A minibinder against a thioesterase, one mutation at a time

The target is a thioesterase from Pseudomonadota; the sequence shown may be one domain of it.

Target sequence: MLKRLKEYATTAYQRTFKPMNLYFRMMRILLKCWFNKITQDAFKPTEVDFRVWPLDMDINIHMNNARYLSMMDLGRIHHMGKAGMLKQVFKNKWMPVVAKIDIRYIRPIGPFQKYTLKTEITNFDEKYFHMKQTFICKGHEVAVAHLKGLFLDKHGKKMTSEEILSYLPKTK

Starting binder, 72 residues: DEEYYFKINDYEVDAYVEKTDDGDWEVVIRIERYDPEIDLLIEATEYILYKSEEEAEEALKRYVKELRKILQ

In silico complex, binder last:
């Protein structure tokens, strides 16, 4: 739990070793987004469904808090894929950076329960995209996070929100 | 009632218990670090809900003890 918090505070793009079941979930999302020919507006919320598996749980038979943060990474990857950004991110070697994350744990998710992770961009300014990620179980919000993030280009320079938006379909 | 504030290496930590509007108690753990390579202050905060002040205060002490270890 606290090690994941330290990782975000150390560097927003530093990656941890991911357990095997997270790797397969990530690959499934990447493959699904790679073959998806229809993109949607980046400001439309996206949802991805998951289930709590034994490797997700702590000794109290609930999904542990560090796994929430890891699943949020997958939700943002999925969101970028639905917005048509993921190929550009890989092609240009951009690095997404979470500059700030606040997460509130409301209620635990039990063994084998399904949950939906909702991801949305709520606002942007010159420097940051502001995002909300919500874990929903049986129609209830069980964890809510607010983030602000940006991208680094391939040279490690901060990209403005305008630069990122220029790679998306125009909305008017 | 208890609040912990400390700096270890490049990390600044603020950790405390607060009462929620719903009458529950939460542990708040905020950690930040300035990353000079990208000129960015990186912040992370967890809010962890407990049913009683006693449970929250006990948890706060455990989290602070663990944070002092892992931030070395």
């Amino acid at each position: 739990m606290l090690k994941r918090l330290k990782e975000y505070a150390t560097t927003a793009y530093q990656r941890t070793f991911k357990p095997m079941n997270l790797y397969f979930r990530m690959m499934r999302i990447l493959l699904k987004c790679w073959f998806n020919k229809i993109t949607q507006d980046a400001f439309k919320p996206t949802e991805v469904d998951f289930r709590v598996w034994p490797l997700d749980m702590d000794i109290n038979i609930h999904m542990n808090n560090a796994r929430y943060l890891s699943m949020m990474d997958l939700g943002r990857i999925h969101h970028m894929g639905k917005a048509g950004m993921l190929k550009q991110v890989f092609k240009n070697k951009w690095m997404p950076v979470v500059a700030k994350i606040d997460i509130r744990y409301i209620r635990p998710i039990g063994p084998f329960q399904k949950y939906t992770l909702k991801t949305e961009i709520t606002n942007f300014d010159e420097k940051y995209f502001h995002m909300k990620q919500t874990f929903i179980c049986k129609g209830h919000e069980v964890a809510v996070a607010h983030l602000k993030g940006l991208f680094l280009d391939k040279h490690g320079k901060k990209m403005t929100s305008e630069e990122i938006l220029s790679y998306l379909p125009k909305t008017k | 009632d208890e609040e912990y504030y400390f700096k270890i290496n490049d990390y600044e930590v603020d950790a405390y218990v607060e009462k929620t509007d719903d009458g529950d108690w939460e542990v708040v753990i905020r950690i930040e670090r300035y990353d000079p390579e990208i000129d960015l202050l990186i912040e992370a905060t967890e809010y962890i809900l407990y049913k009683s002040e006693e449970e929250a205060e006990e948890a706060l002490k455990r989290y602070v003890k663990e944070l002092r270890k892992i931030l070395q």

The structures are computed models, and each effect on binding described here comes from a computed interface score, not from an experiment.

The first candidate changes two binder residues of the starting design, which serves as the first incumbent: E26->K + D39->A. It is predicted to bind far worse, and the incumbent stays. In the incumbent, E26 on strand 3 forms a salt bridge with the target's R104, while D39, at the start of strand 4, uses its backbone to hydrogen-bond the target's K158. With both mutations the model finds no placement it trusts, so no new contacts can be read. A likely contributor is charge: K26 would set a positive side chain against the positive R104.

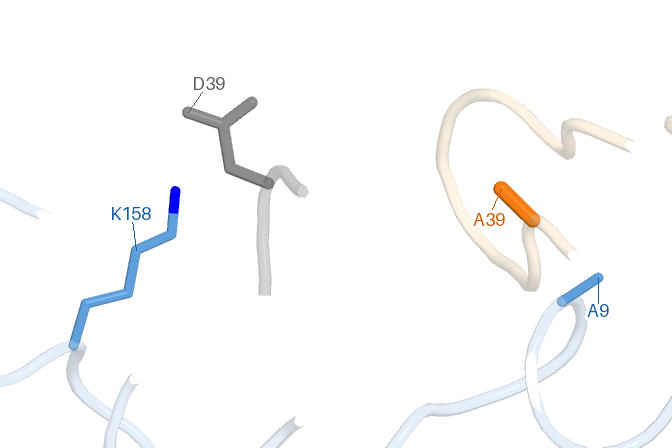
Close-up of D39->A laid onto the earlier design's pose, near target residues A9 and K158, with the old side chain in gray, the new one in orange and the target in blue. In every panel, a dashed line is a polar contact in that particular model; a bond that most other predictions lack is treated as absent in the text.

The next candidate carries I42->R + Y47->D + Y63->L. By the score it is far inferior to the incumbent, which is kept. In the incumbent, I42 on strand 4 rests against the target's A9, and Y47 on the same strand pairs through its backbone with I103 and Y105 while its ring covers R104. Y63, on helix 1, touches the target's M1 and L2. The modelled complex loses its definition with all three changed. Swapping I42 for a charged arginine probably suits the small, nonpolar A9 poorly, though the three effects cannot be separated.

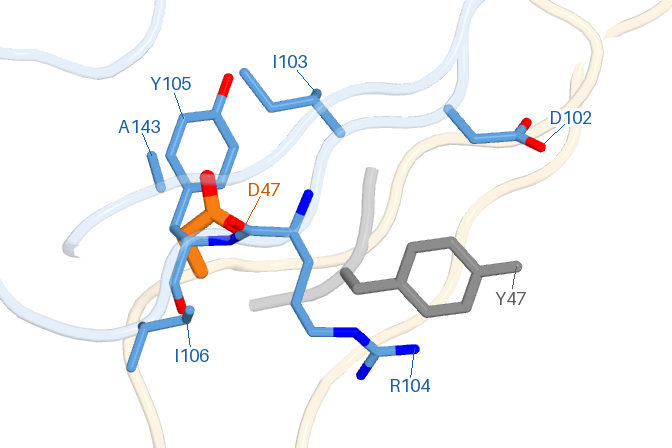
Close-up of Y47->D laid onto the earlier design's pose, with target residues D102, I103, R104, Y105, I106 and A143.

L40->V + L67->F + L71->N come next. The modelled interface deteriorates, plainly though not drastically, and the incumbent holds. L40 on strand 4 of the binder originally touches the target's A99, Y128 and K158; V40 keeps only A99, presumably because valine is smaller. On helix 1, F67 has only a marginal contact with L5 where L67 met L2, and N71 loses the contact L71 had with K6. D39 gains a salt bridge with K158, but this does not make up for the losses.

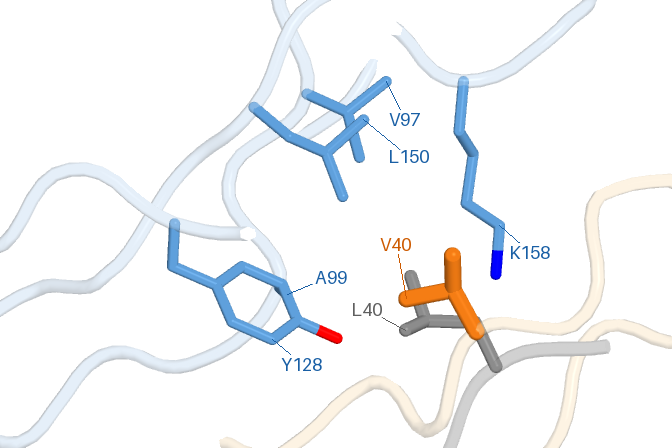
Close-up of L40->V with target residues V97, A99, Y128, L150 and K158.

Position 40 is tested again, this time enlarged, in L40->Y + Y63->D. This candidate is a much poorer predicted binder, so the incumbent is unchanged. Yet Y40 retains the contacts of L40 with A99, Y128 and K158, adds L150 and hydrogen-bonds Y128. On helix 1, D63 keeps L2 but gives up M1. The contact gains at position 40 do not explain the drop. One unfavorable feature is that the binder's E43 now lies near the target's D102, and two negative charges that close should repel.

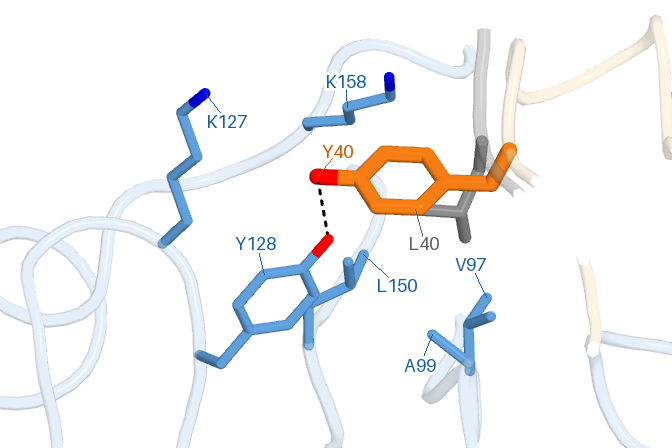
Close-up of L40->Y with target residues V97, A99, K127, Y128, L150 and K158.

Three strand 3 residues of the binder change in E26->K + I31->Y + R33->L. The result is predicted to bind far worse, and nothing is carried forward. The binder shifts on the target, and none of the three new side chains keeps a stable contact. Gone are the salt bridge from E26 to R104 and the contact between I31 and L5; R33 had only grazed A9 and T10. L49 on strand 4 gains backbone pairing with Y105 and a contact with I106, without rescuing the score. As before, K26 has the wrong charge for R104, which may be part of the problem.

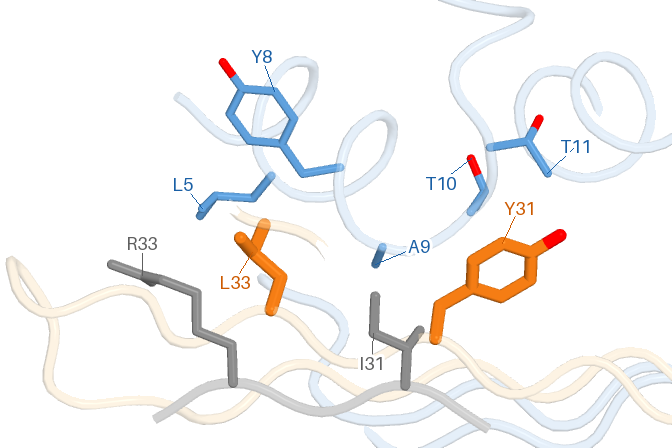
Close-up of I31->Y and R33->L with target residues L5, Y8, A9, T10 and T11.

I29->F + E46->D combines a larger ring on strand 3 with a shorter acid on strand 4. The modelled interface deteriorates badly, and the incumbent remains. I29 only grazes the target's L2 and L5, whereas E46 reaches M1, L5 and Y105 and hydrogen-bonds Y105. The model offers no reliable pose for the pair. Aspartate keeps the charge of glutamate but is shorter, so it may not reach Y105 as well; the contribution of F29 remains unknown.

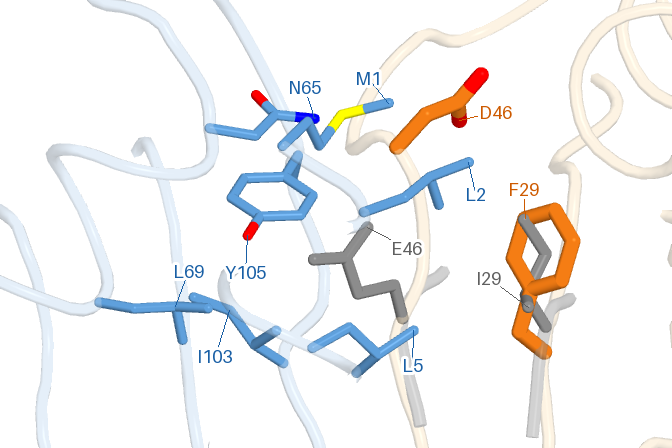
Close-up of E46->D and I29->F laid onto the earlier design's pose, with target residues M1, L2, L5, N65, L69, I103 and Y105.

A further candidate has R33->K + D39->Y + A44->L. It is far inferior by the score and is set aside. R33 on strand 3 has slight contact with A9 and T10, D39 holds K158 through its backbone, and A44 on strand 4 sits against L5. No dependable pose emerges for the triple mutant, so there are no contacts from which to explain the result, and no single mutation can be blamed.

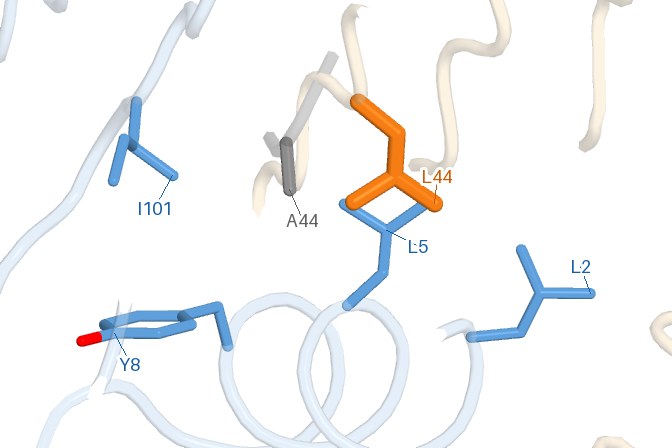
Close-up of A44->L laid onto the earlier design's pose, with target residues L2, L5, Y8 and I101.

T45->M + I48->Q alters two strand 4 residues of the binder. This is a much poorer predicted binder, and the incumbent survives. T45 pairs through its backbone with I101 and I103 and also touches and hydrogen-bonds D102; I48 makes only light contact with M1 and Y105. The model is left without a credible arrangement. Methionine cannot replace threonine's hydroxyl beside the charged D102, which is a plausible cost, although Q48 may also matter.

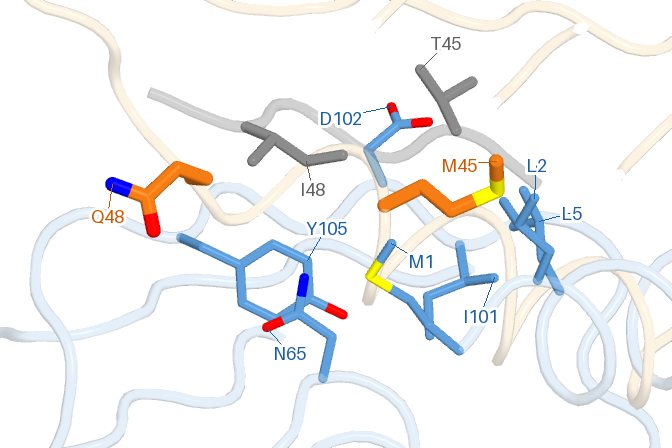
Close-up of T45->M and I48->Q with the variant laid onto the earlier design's pose, and target residues M1, L2, L5, N65, I101, D102 and Y105.

The following candidate is R33->L + E46->M. It is predicted to bind worse, so the incumbent stays in place. The pose moves: M46 touches I103 and Y105, but the hydrogen bond from E46 to Y105 is gone, as are E46's contacts with M1 and L5. L33 touches nothing steadily. Y11, I31 and I42 lose their contacts with K6, L5 and A9, while L49 gains Y105 and I106, and Y63 hydrogen-bonds N65. Losing a polar partner for Y105 may outweigh methionine's nonpolar contact.

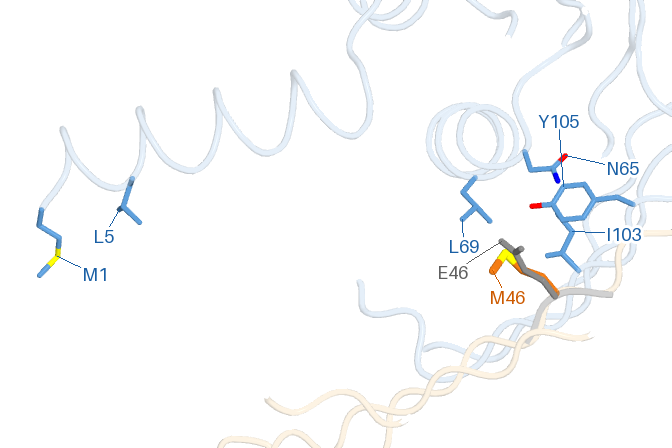
Close-up of E46->M with target residues M1, L5, N65, L69, I103 and Y105.

L40->S + Y63->F + I70->T trims side chains on strand 4 and helix 1. The score falls far below that of the incumbent, which is retained. S40 hydrogen-bonds K158 but no longer covers A99 or Y128, F63 keeps M1 without L2, and T70 exchanges its contacts with L2 and K3 for one with K6. Serine is probably too small and polar to replace L40's nonpolar contact. E43 again ends up near D102, another clash of like charges.

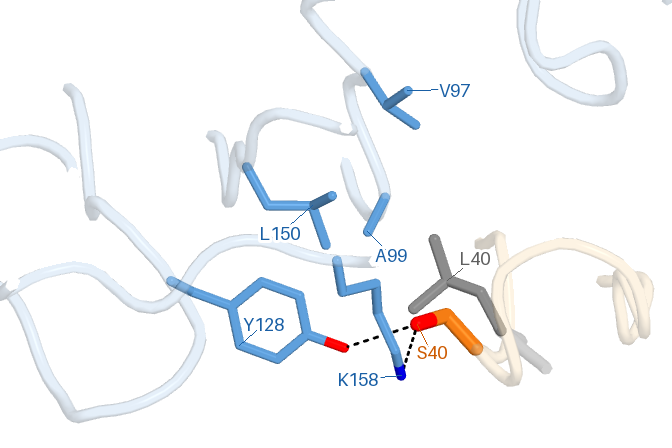
Close-up of L40->S with target residues V97, A99, Y128, L150 and K158.

Three strand 4 positions of the binder change together in I42->L + A44->E + E46->D. The predicted interface is far worse, and the mutations are dropped. The incumbent's I42 meets A9, A44 meets L5, and E46 engages M1, L5 and Y105. The variant has no trustworthy pose. A charged E44 would be a poor match for the nonpolar L5, which may contribute, but the trio does not reveal which change matters most.

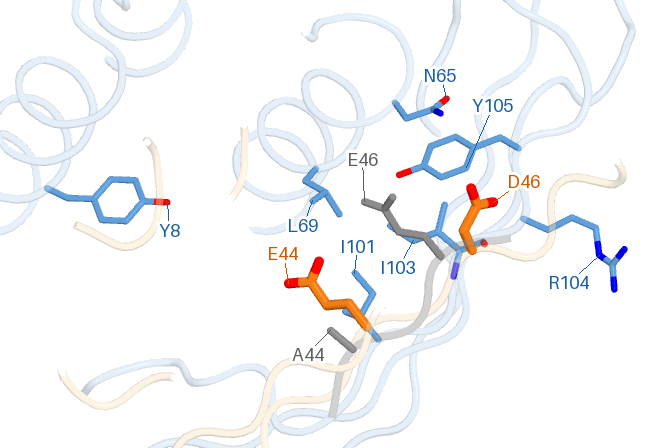
Close-up of E46->D and A44->E with target residues Y8, N65, L69, I101, I103, R104 and Y105.

A milder pair is I29->V + L41->F. The score barely moves, and with no gain to bank, the incumbent is kept. V29 on strand 3 still grazes L5 but no longer L2, and F41 on strand 4 brushes A99 just as L41 did. Both mutations keep a nonpolar side chain where contact is slight, which probably explains why so little changes.

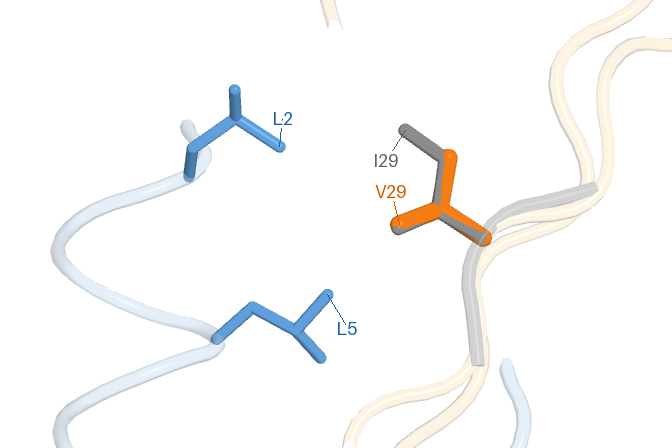
Close-up of I29->V with target residues L2 and L5.

A44->L returns, now paired with a helix 1 mutation: A44->L + Y63->Q. This candidate is a better predicted binder and becomes the new incumbent. The pose shifts, and L44 leaves L5 to contact the target's L69 and I101, while Q63 gives up M1 and L2. Y11, I31 and I42 also lose their contacts near the target's N-terminus, and L49 gains I106. Leucine's larger nonpolar side chain plausibly suits L69 and I101, but Q63 changes at the same time, so the gain belongs to the pair.

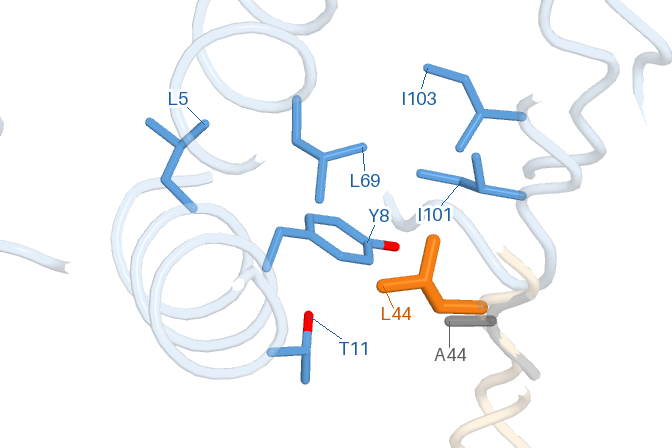
Close-up of A44->L with target residues L5, Y8, T11, L69, I101 and I103.

Built on that incumbent, the next candidate is E43->Y + E46->S + Q63->Y. The modelled interface deteriorates, and the incumbent keeps L44 and Q63. Y43 preserves both the backbone pairing with A99 and I101 and the contact with K100. S46, however, only skims I103 and Y105 and loses the hydrogen bond to Y105, probably because serine is much shorter than glutamate. Y63 hydrogen-bonds N65, and I38 gains V97, but L40 loses Y128 and T45 loses its side-chain packing against D102.

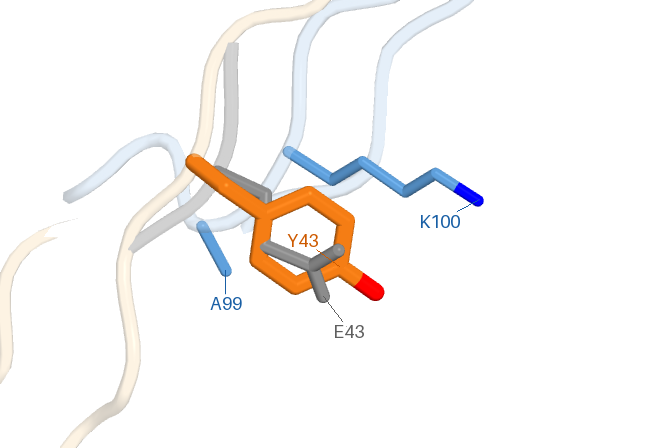
Close-up of E43->Y with target residues A99 and K100.

E43->Y appears again in D35->E + E43->Y. This time the candidate is predicted to bind far worse, and the incumbent stands. D35 on strand 3 has no steady target contact, while E43 pairs with A99 and I101 and lies against K100. The variant's pose is too uncertain to interpret. Removing a negative charge beside the positive K100 could be a cost, but the contacts cannot confirm it.

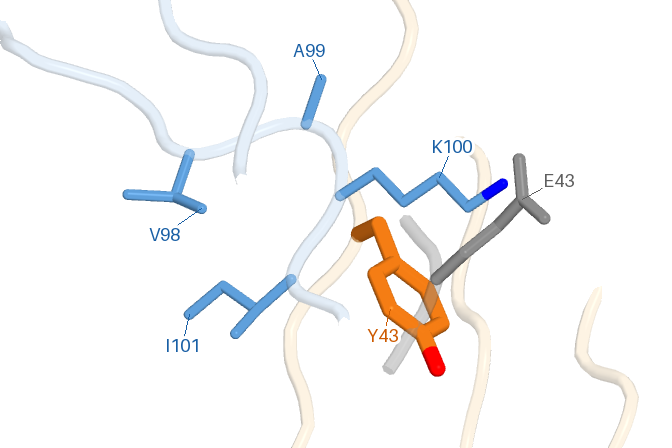
Close-up of E43->Y with target residues V98, A99, K100 and I101.

The next candidate combines E26->W + Y47->F + K65->A. It is superior by the score and replaces the incumbent. W26 on strand 3 gives up the salt bridge but lies against R104. F47 on strand 4 retains the backbone pairing with I103 and Y105 and the contact with R104. On helix 1, position 65 touches nothing steadily before or after. Aromatic rings can pack well against arginine, so W26 and F47 may together suit R104, though the share of each mutation is unresolved.

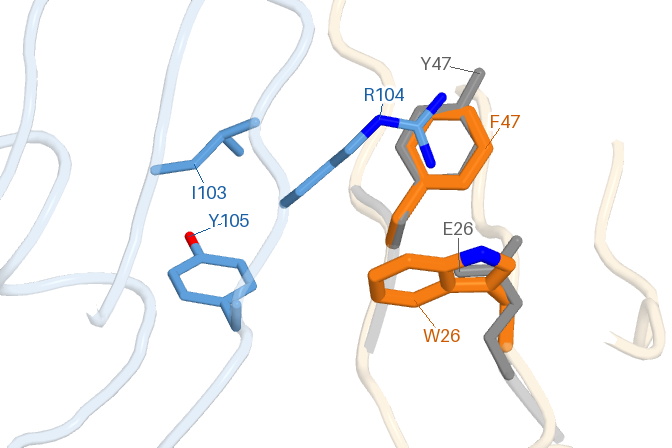
Close-up of Y47->F and E26->W with target residues I103, R104 and Y105.

This last incumbent is the best design overall, and by the score it is far superior to the starting design. It differs by E26->W, A44->L, Y47->F, Y63->Q and K65->A.

Final binder: DEEYYFKINDYEVDAYVEKTDDGDWWVVIRIERYDPEIDLLIELTEFILYKSEEEAEEALKRQVAELRKILQ

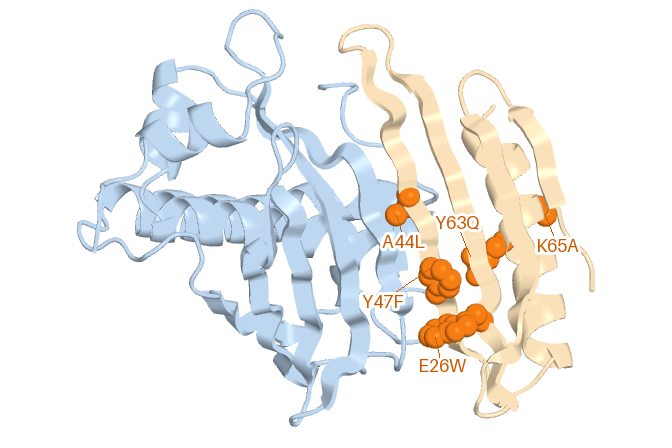
The whole final complex, with the target in pale blue, the binder in pale orange and the side chains that differ from the start as orange spheres.

What the predictions favor is a binder that lays strand 4 along the target's strand residues 99 to 105. Positions 43, 45, 47 and 49 carry the backbone pairing. Near R104, aromatic side chains at 26 and 47 belong to the best design; lysine at 26 and aspartate at 47 appear only in candidates that score far worse. Position 44 favors leucine near I101, with the caution that the same mutation also sits in a failed trio.

Position 40 is best left as leucine, against A99, Y128 and K158: valine, tyrosine and serine all come with losses, though never alone. At 46, glutamate keeps its hydrogen bond to Y105, and no candidate with aspartate, methionine or serine there improves. Threonine at 45, beside D102, and glutamate at 43, beside K100, also look worth keeping, on thinner evidence. I38 and D39 hold K158 through their backbones.

The helix matters less than it first appears: the best design has no steady contact from position 63 or 65. The predictions advise against positive charge facing R104, negative charge crowding D102, and shortened or nonpolar replacements for E46. Because most mutations were tested in groups, these are preferences to test one at a time, not settled rules.